Researcher: The target is a DUF4387 domain-containing protein from Actinomycetota.

Target sequence: METLRDLAKTLRSKNCDPFNTTFDVFFDDPHTYRRVKESGAINAADIAAMYGIQPDQVLGIYFLDGAMAFKVTIVKDIPSSDPDCKDVFGAHQHLQLSNVPIPERSCQ

Starting nanobody, numbered sequentially: DVQLVESGGGLVQPGGSLRLSCAASESGYLTALMAWYRQGPGEQRELVAVIYSTGRTAYADSVKGRFTISRDNAKNMVYLLMSNLRPEDTAVYYCNRFQGGPWGQGTQVTVSS

A model of the two together, with the target as the first chain:
């Protein structure tokens, strides 16, 4: 089963502030980029489900065709009073997205 | 808390078919990303199939062409149709959110002559 990690060249995350996390995903192959873009796997409802947030907490999903990249920004709930969760565990934040299996192209 | 109940498992001969069902205690819970997992004796739990809110699907290579995940939002159900079953498909099958928890009891599938 091919995952976003298997298909992407680079996948990273960073905290933009105490409540916002941005994921950046880069590809080096236009066919792979279009497969992921057209897969239907990258959407607000499903990203919200995998992160335990509401769909309106997915602030944006941007596909940048010229760069063969996409960007997702989420706002996290206030699950804890830990405003310092901006550390290396940011790597854990993109693991859920990186592990998502990407559907094959609809055979055309 | 949402509770997930798997059903439809059983004993079946090689080459046989089964349809597993997954029900949720809350309406609408199954409309987002859902997955089927399985765990064989002494093995780690492995992802078998996923279905996205859009209806798009992905499968483990070991089950491609034999298993079909589907969802019926009107009935609040997710299914796994298993065809051409093999002894290595013997496992407890679980439904869950992708990378979610806690797990239900699962449903046992045993493929044996």
């Amino acid at each position: 089963m091919e995952t976003l990690r298997d298909l992407a060249k680079t996948l990273r995350s960073k905290n933009c502030d105490p409540f916002n996390t941005t994921f950046d995903v880069f590809f080096d192959d236009p066919h792979t980029y279009r497969r992921v873009k057209e897969s239907g796997a990258i959407n607000a409802a499903d990203i919200a489900a995998m992160y335990g947030i509401q769909p309106d907490q997915v602030l944006g999903i941007y596909f940048l065709d010229g760069a063969m990249a996409f960007k997702v920004t989420i706002v996290k709930d206030i699950p804890s009073s830990d405003p310092d969760c901006k550390d290396v565990f940011g790597a854990h934040q993109h693991l859920q997205l990186s592990n998502v299996p990407i559907p094959e192209r609809s055979c055309q | 808390d949402v509770q997930l109940v798997e059903s439809g498992g059983g004993l079946v001969q090689p080459g046989g078919s089964l349809r597993l069902s997954c029900a949720a205690s809350e309406s609408g819970y199954l409309t987002a990303l859902m997955a089927w997992y399985r765990q064989g004796p002494g093995e780690q739990r492995e992802l078998v199939a996923v279905i996205y809110s859009t209806g798009r699907t992905a499968y483990a290579d070991s089950v491609k062409g034999r298993f079909t995940i589907s969802r019926d939002n009107a009935k609040n159900m997710v299914y796994l149709l298993m065809s051409n079953l093999r002894p290595e498909d013997t496992a407890v099958y679980y439904c869950n959110r992708f990378q979610g928890g806690p797990w239900g009891q699962g449903t046992q599938v045993t493929v044996s002559s």

Modeller: All structures and binding effects here are computed estimates, untested by experiment.

Researcher: The first trial is G55D, in the nanobody's CDR2. What happens?

Modeller: Predicted binding is essentially unchanged, so the starting design remains the baseline. Neither Gly55 nor Asp55 makes lasting contact with the target, which probably leaves room for the charge.

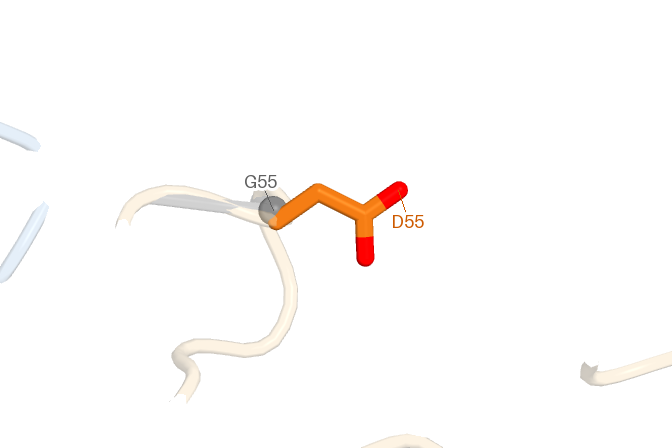
G55D, with no target residue near enough to draw; close-ups show old side chains in gray, new ones in orange and target residues in blue. In every panel, a dashed line is a polar contact in that particular model; the discussion ignores those that don't recur across predictions.

Researcher: What about L33F, in CDR1?

Modeller: It is expected to neither help nor hurt, and Leu33 stays. Like leucine, Phe33 rests against the target's Asp46 and hydrogen-bonds to it through its own backbone. The ring also reaches the target's Met50, as the binder's Tyr52 and Phe98 now do, but the extra packing brings no evident benefit.

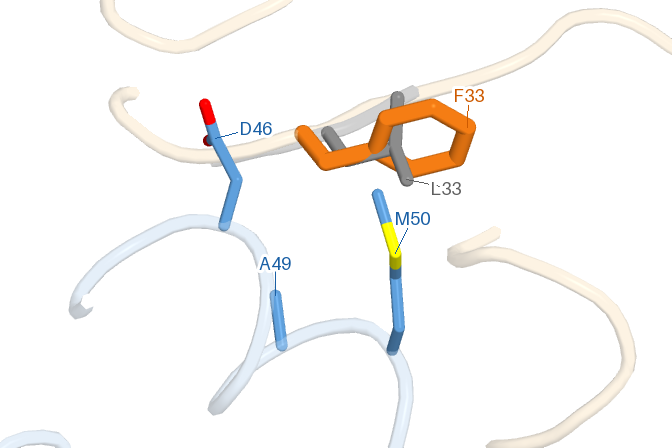
L33F with the target's Asp46, Ala49 and Met50.

Researcher: And Y59D, in CDR2?

Modeller: By the model, it is about as likely to bind, and the baseline stands. Tyrosine and aspartate both only graze the target's Met1, so little seems to depend on the ring.

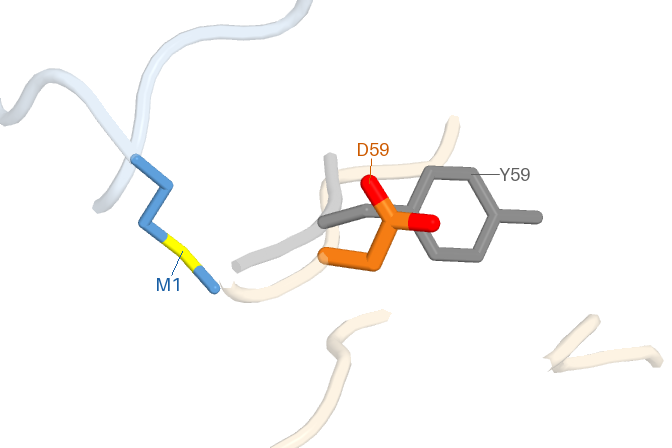
Y59D with the target's Met1.

Researcher: What does T54D do in the same loop?

Modeller: It is predicted to weaken binding greatly and is dropped. Thr54 sits against the target's Gly40, whereas Asp54 only brushes Ser39 and Gly40. The binder's Arg56 also loses its hydrogen bond to the backbone of the target's Glu104, though Ala58 gains contact with the target's Met1. A carboxylate may be poorly suited to a spot near backbone carbonyls and acidic residues.

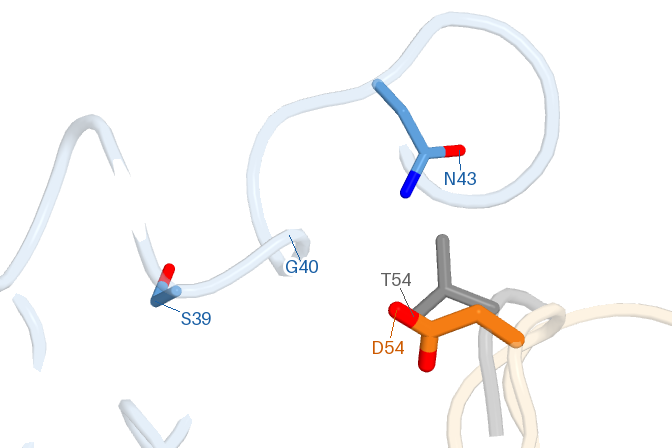
T54D with the target's Ser39, Gly40 and Asn43.

Researcher: How does R97Y fare, in CDR3?

Modeller: This variant is expected to be a weaker binder, so arginine stays. Arg97 lies against Ala49 on a target helix, while Tyr97 finds no stable contact. The binder's Ala58 again picks up the target's Met1, evidently without compensating.

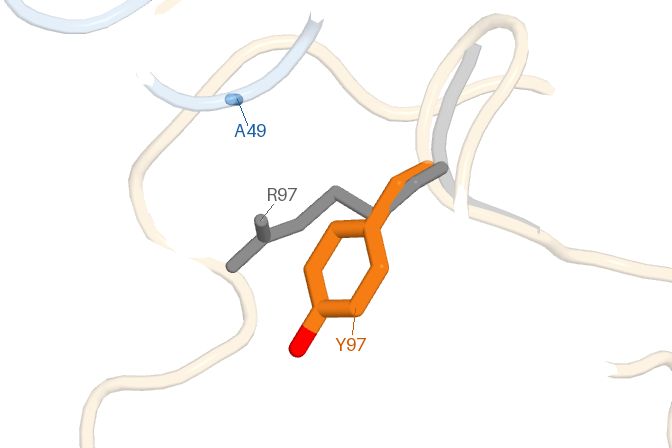
R97Y with the target's Ala49.

Researcher: What about L33K, in CDR1?

Modeller: The model makes it far less likely to bind, and it is set aside. Leu33 packs and hydrogen-bonds at the target's Asp46, but the lysine variant cannot be placed reliably, so its contacts are unknown. A salt bridge might seem possible, yet burying a charge near the target's nonpolar residues may cost too much.

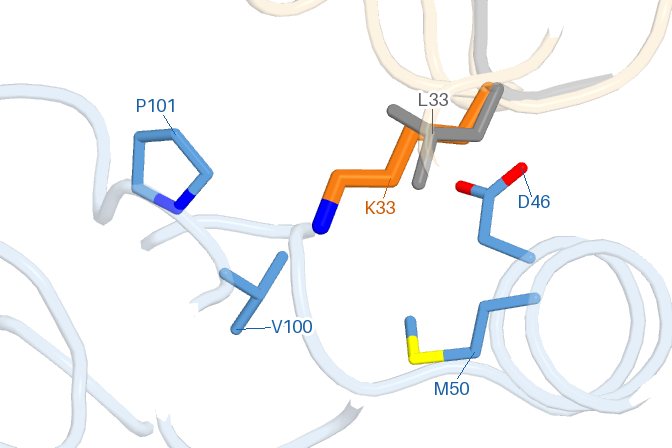
L33K laid onto the earlier design's pose, with the target's Asp46, Met50, Val100 and Pro101.

Researcher: And R97K, which keeps the positive charge?

Modeller: It is predicted to bind worse, leaving the baseline as it is. Lys97 loses the contact with the target's Ala49, and the binder's Gln99 stops packing against the target's Gln96, while Ala58 gains Met1. Since tyrosine also fell short, arginine's particular reach and shape may matter more than charge or bulk alone.

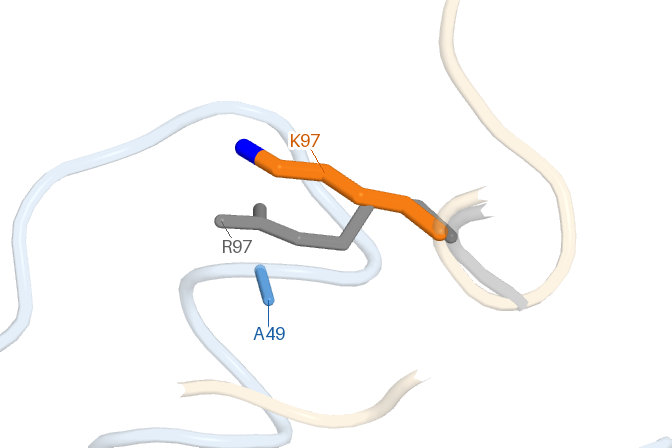
R97K with the target's Ala49.

Researcher: Next is T57Y, in CDR2.

Modeller: That is predicted to strengthen binding, and it becomes the baseline. Thr57 skims the target's Pro103, and Tyr57 only skims Pro103 and Gln108. Nearby, the binder's Thr54 gains a hydrogen bond to the target's Gly40 backbone, and Ala58 meets Met1. The benefit may come indirectly from how the loop sits, although the Met1 contact also appears in poorer variants.

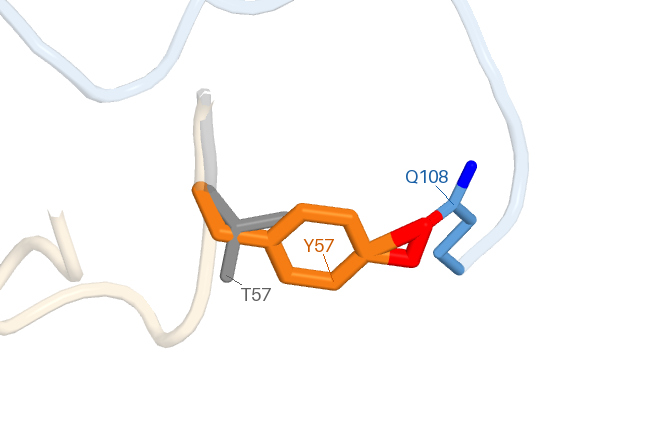
T57Y with the target's Gln108.

Researcher: On that baseline, what does T54H do?

Modeller: It is expected to hurt, so threonine is kept. His54 lies against the target's Asn43, giving up both the packing and the backbone hydrogen bond at Gly40. Together with the aspartate result, this suggests that a small, neutral hydroxyl side chain suits this turn of the target.

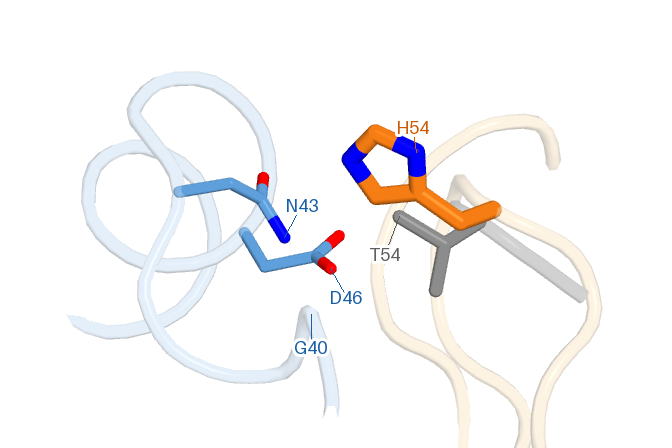
T54H with the target's Gly40, Asn43 and Asp46.

Researcher: What about Y52F, removing a hydroxyl in CDR2?

Modeller: The variant is expected to be a stronger binder and takes over as the baseline. Phe52 keeps tyrosine's packing against the target's Ala41, Asp46, Val100 and Pro103, but loses the hydrogen bond to the Pro101 backbone. In this largely nonpolar pocket, that bond may not repay the cost of stripping water from the hydroxyl.

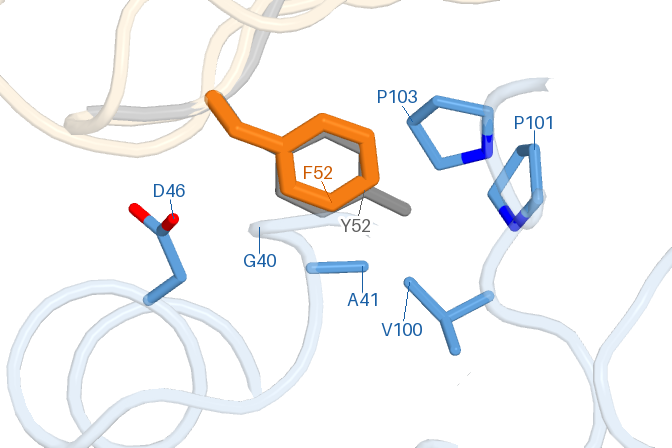
Y52F with the target's Ala41, Asp46, Val100, Pro101 and Pro103.

Researcher: And F52L at the same position?

Modeller: It is predicted to bind much worse, and Phe52 stays. Leucine still touches the target's Ala41 and Pro103 but no longer reaches Asp46 or Val100. The binder's Thr54 also loses its hold on Gly40, and Arg56 its hydrogen bond to the Glu38 backbone. The ring appears to fill the pocket and support the surrounding loop.

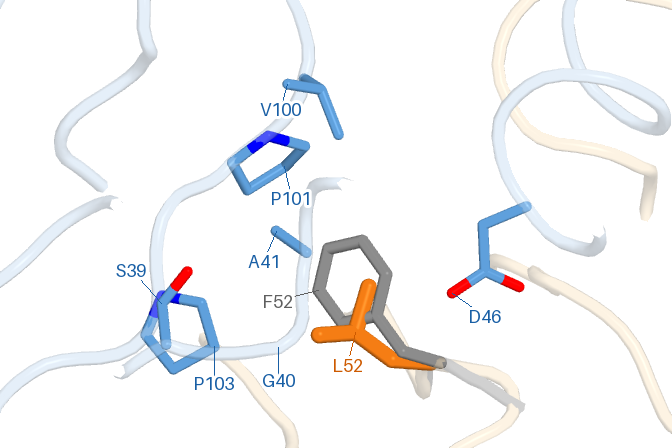
F52L with the target's Gly40, Ala41, Asp46, Val100 and Pro103.

Researcher: What happens with Y57R?

Modeller: Predicted binding holds about level, and Tyr57 remains. Both side chains make only glancing contact with the target's Pro103, so the earlier gain at this position seems not to require an aromatic ring.

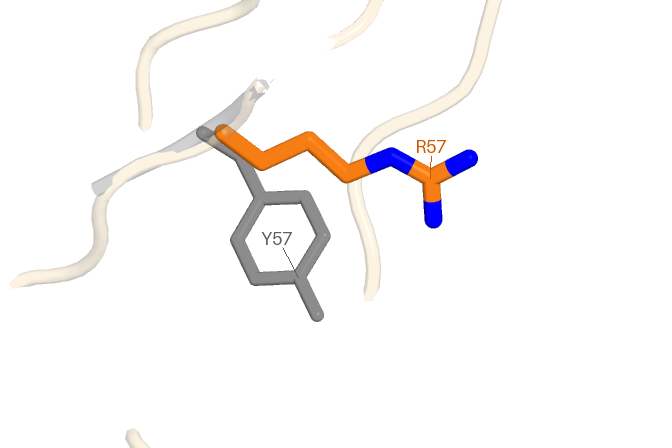
Y57R, with no target residue near enough to draw.

Researcher: How about F98L, in CDR3?

Modeller: It is expected to make little difference, and the baseline keeps Phe98. Leucine gives up the target's Asn99 but still covers Val100 and Pro101. Nonpolar packing on that stretch may be all that is needed.

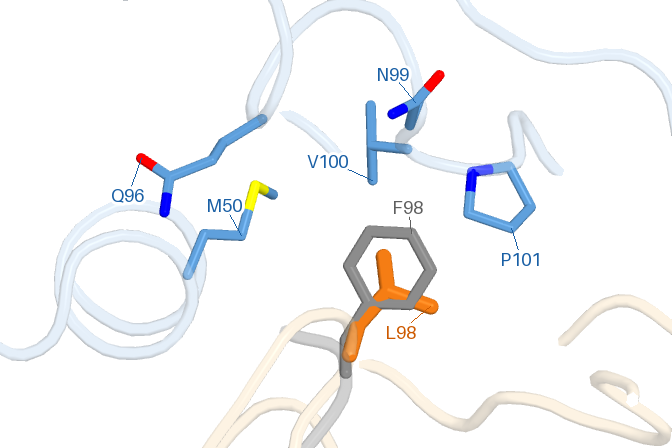
F98L with the target's Asn99, Val100 and Pro101.

Researcher: What does L33F do on the present baseline?

Modeller: This time it is predicted to weaken binding, so leucine stays. Leu33 now reaches the target's Met50 as well as Asp46, whereas Phe33 keeps only the packing and hydrogen bond at Asp46. The intervening substitutions may have shifted the fit, showing how an outcome can depend on the rest of the binder.

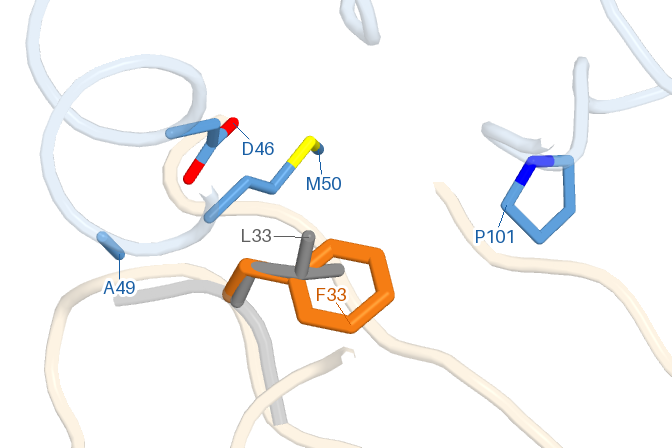
L33F with the target's Asp46, Ala49, Met50 and Pro101.

Researcher: And its neighbor, with A32V?

Modeller: By the model it is more likely to bind, and Val32 joins the baseline. Ala32 only grazes the target's Ala45, Asp46 and Ala49, while valine packs against Ala45 and Ala49. Its extra methyl groups plausibly fill the space over these small helix residues.

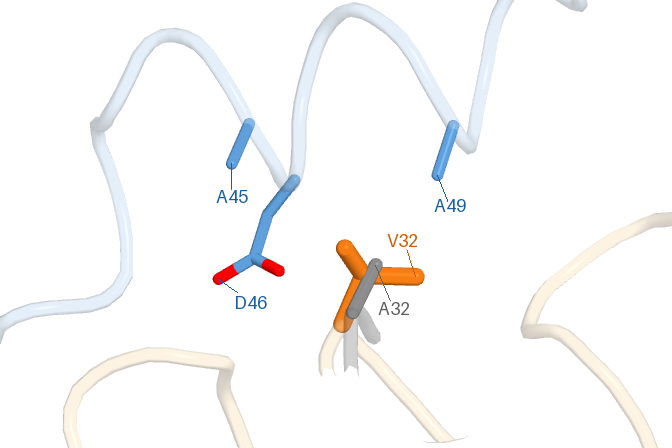
A32V with the target's Ala45, Asp46 and Ala49.

Researcher: What about R56A, in CDR2?

Modeller: It is predicted to bind about as well, and Arg56 is retained. Arginine hydrogen-bonds to the target's backbone at Glu38, Ser39 and Glu104 and leans on Ser39 and Pro103. Alanine trades all that for contact with Gly40, while the binder's Phe52 gains Pro101. The new packing may compensate, or those bonds may be worth little against competing water.

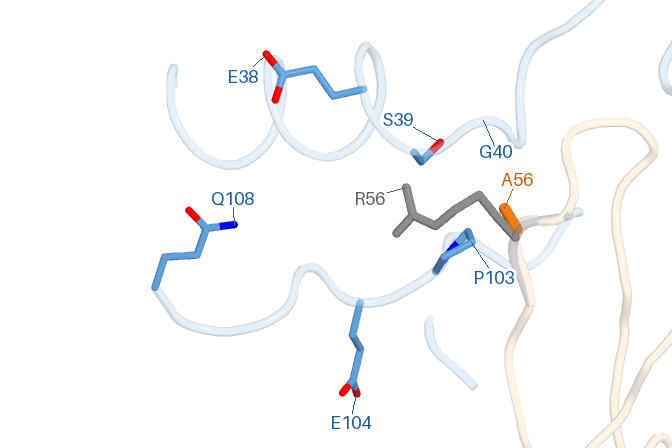
R56A with the target's Glu38, Ser39, Gly40, Pro103 and Glu104.

Researcher: How does A58H fare in that loop?

Modeller: It is expected to hurt badly and is not kept. Ala58 touches only the target's Met1, and histidine adds Pro101, Ile102 and Pro103, with the binder's Phe52 also reaching Pro101. However, Thr54 loses its hydrogen bond to the target's Gly40, and Arg56 comes off Pro103. The bulkier, polar ring may wedge CDR2 out of place.

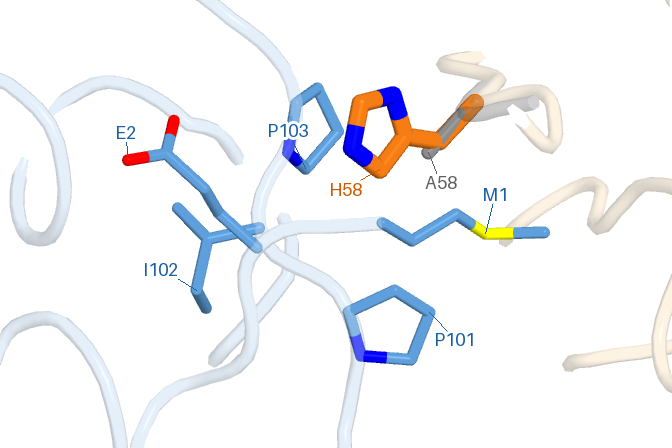
A58H with the target's Met1, Pro101, Ile102 and Pro103.

Researcher: And F52R?

Modeller: That variant is far less likely to bind, by the model, so phenylalanine stays. No trustworthy pose emerges to compare with the ring's packing on the target's Ala41, Asp46, Val100 and Pro103. A flexible, charged chain presumably suits this pocket poorly, even with Asp46 nearby.

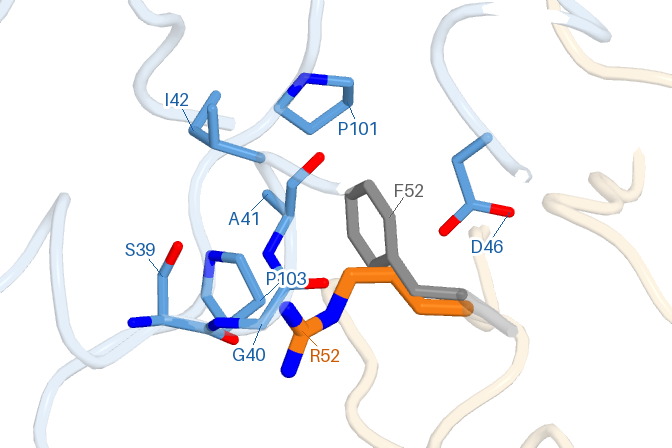
F52R laid onto the earlier design's pose, with the target's Ala41, Asp46, Pro101 and Pro103.

Researcher: What does Y59K do?

Modeller: No real change in binding is predicted, and the baseline stands. Lysine, like tyrosine, just brushes the target's Met1. With either charge tolerated, this position appears peripheral.

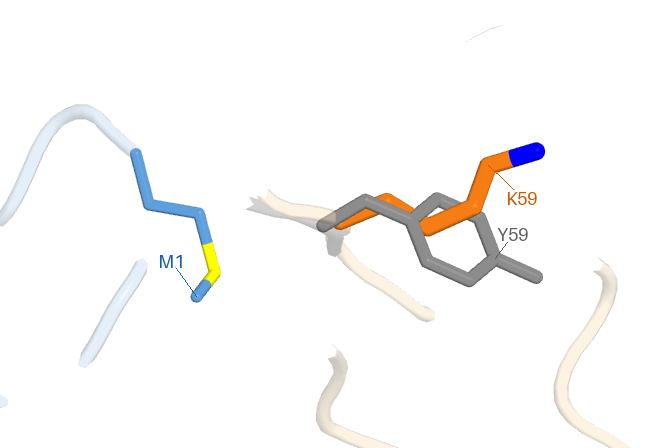
Y59K with the target's Met1.

Researcher: Which design is best overall?

Modeller: The one carrying A32V, Y52F and T57Y. It is expected to be a much stronger binder than the starting nanobody, and its interface is modelled with confidence.

Final sequence: DVQLVESGGGLVQPGGSLRLSCAASESGYLTVLMAWYRQGPGEQRELVAVIFSTGRYAYADSVKGRFTISRDNAKNMVYLLMSNLRPEDTAVYYCNRFQGGPWGQGTQVTVSS

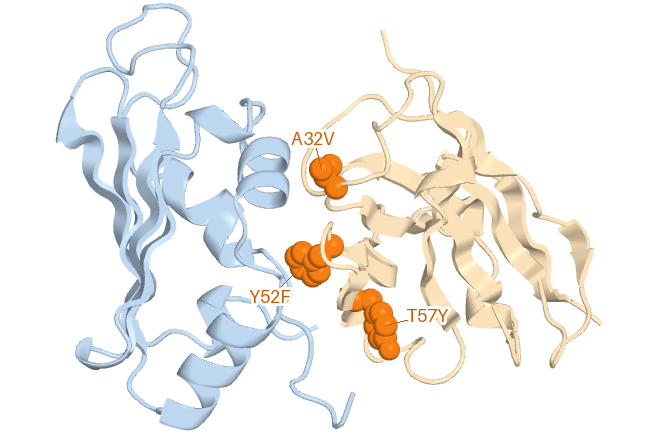
The final complex, with the target in pale blue, the binder in pale orange and the changed side chains as orange spheres.

Researcher: So what does this target want from a binder?

Modeller: The predictions favor well-fitted nonpolar packing. The binder's Phe52 fills the pocket formed by the target's Ala41, Asp46, Val100 and Pro103. Val32 and Leu33 cover the helix from Ala45 to Met50, and phenylalanine or leucine at binder position 98 covers Val100 and Pro101.

Around that core, they favor Thr54 bonding to the target's Gly40 backbone and a small residue at binder position 58. Tyrosine or arginine serves at 57, and arginine is preferred at 97, although it has no steady contact in the final complex. The binder's Ser53 hydrogen-bonds to Asn43 and Asp46, Gln99 bonds to the Gln96 backbone, and Lys64 forms a salt bridge with Glu104, but no trial varies them. Binder positions 55, 56 and 59 tolerate the substitutions tried.

The predictions argue against positive charge at binder positions 33 and 52, leucine at 52, aspartate or histidine at 54, histidine at 58 and, in the improved binder, phenylalanine at 33. Added contacts are no guarantee of better predicted binding, especially when they disturb how CDR2 sits on the target.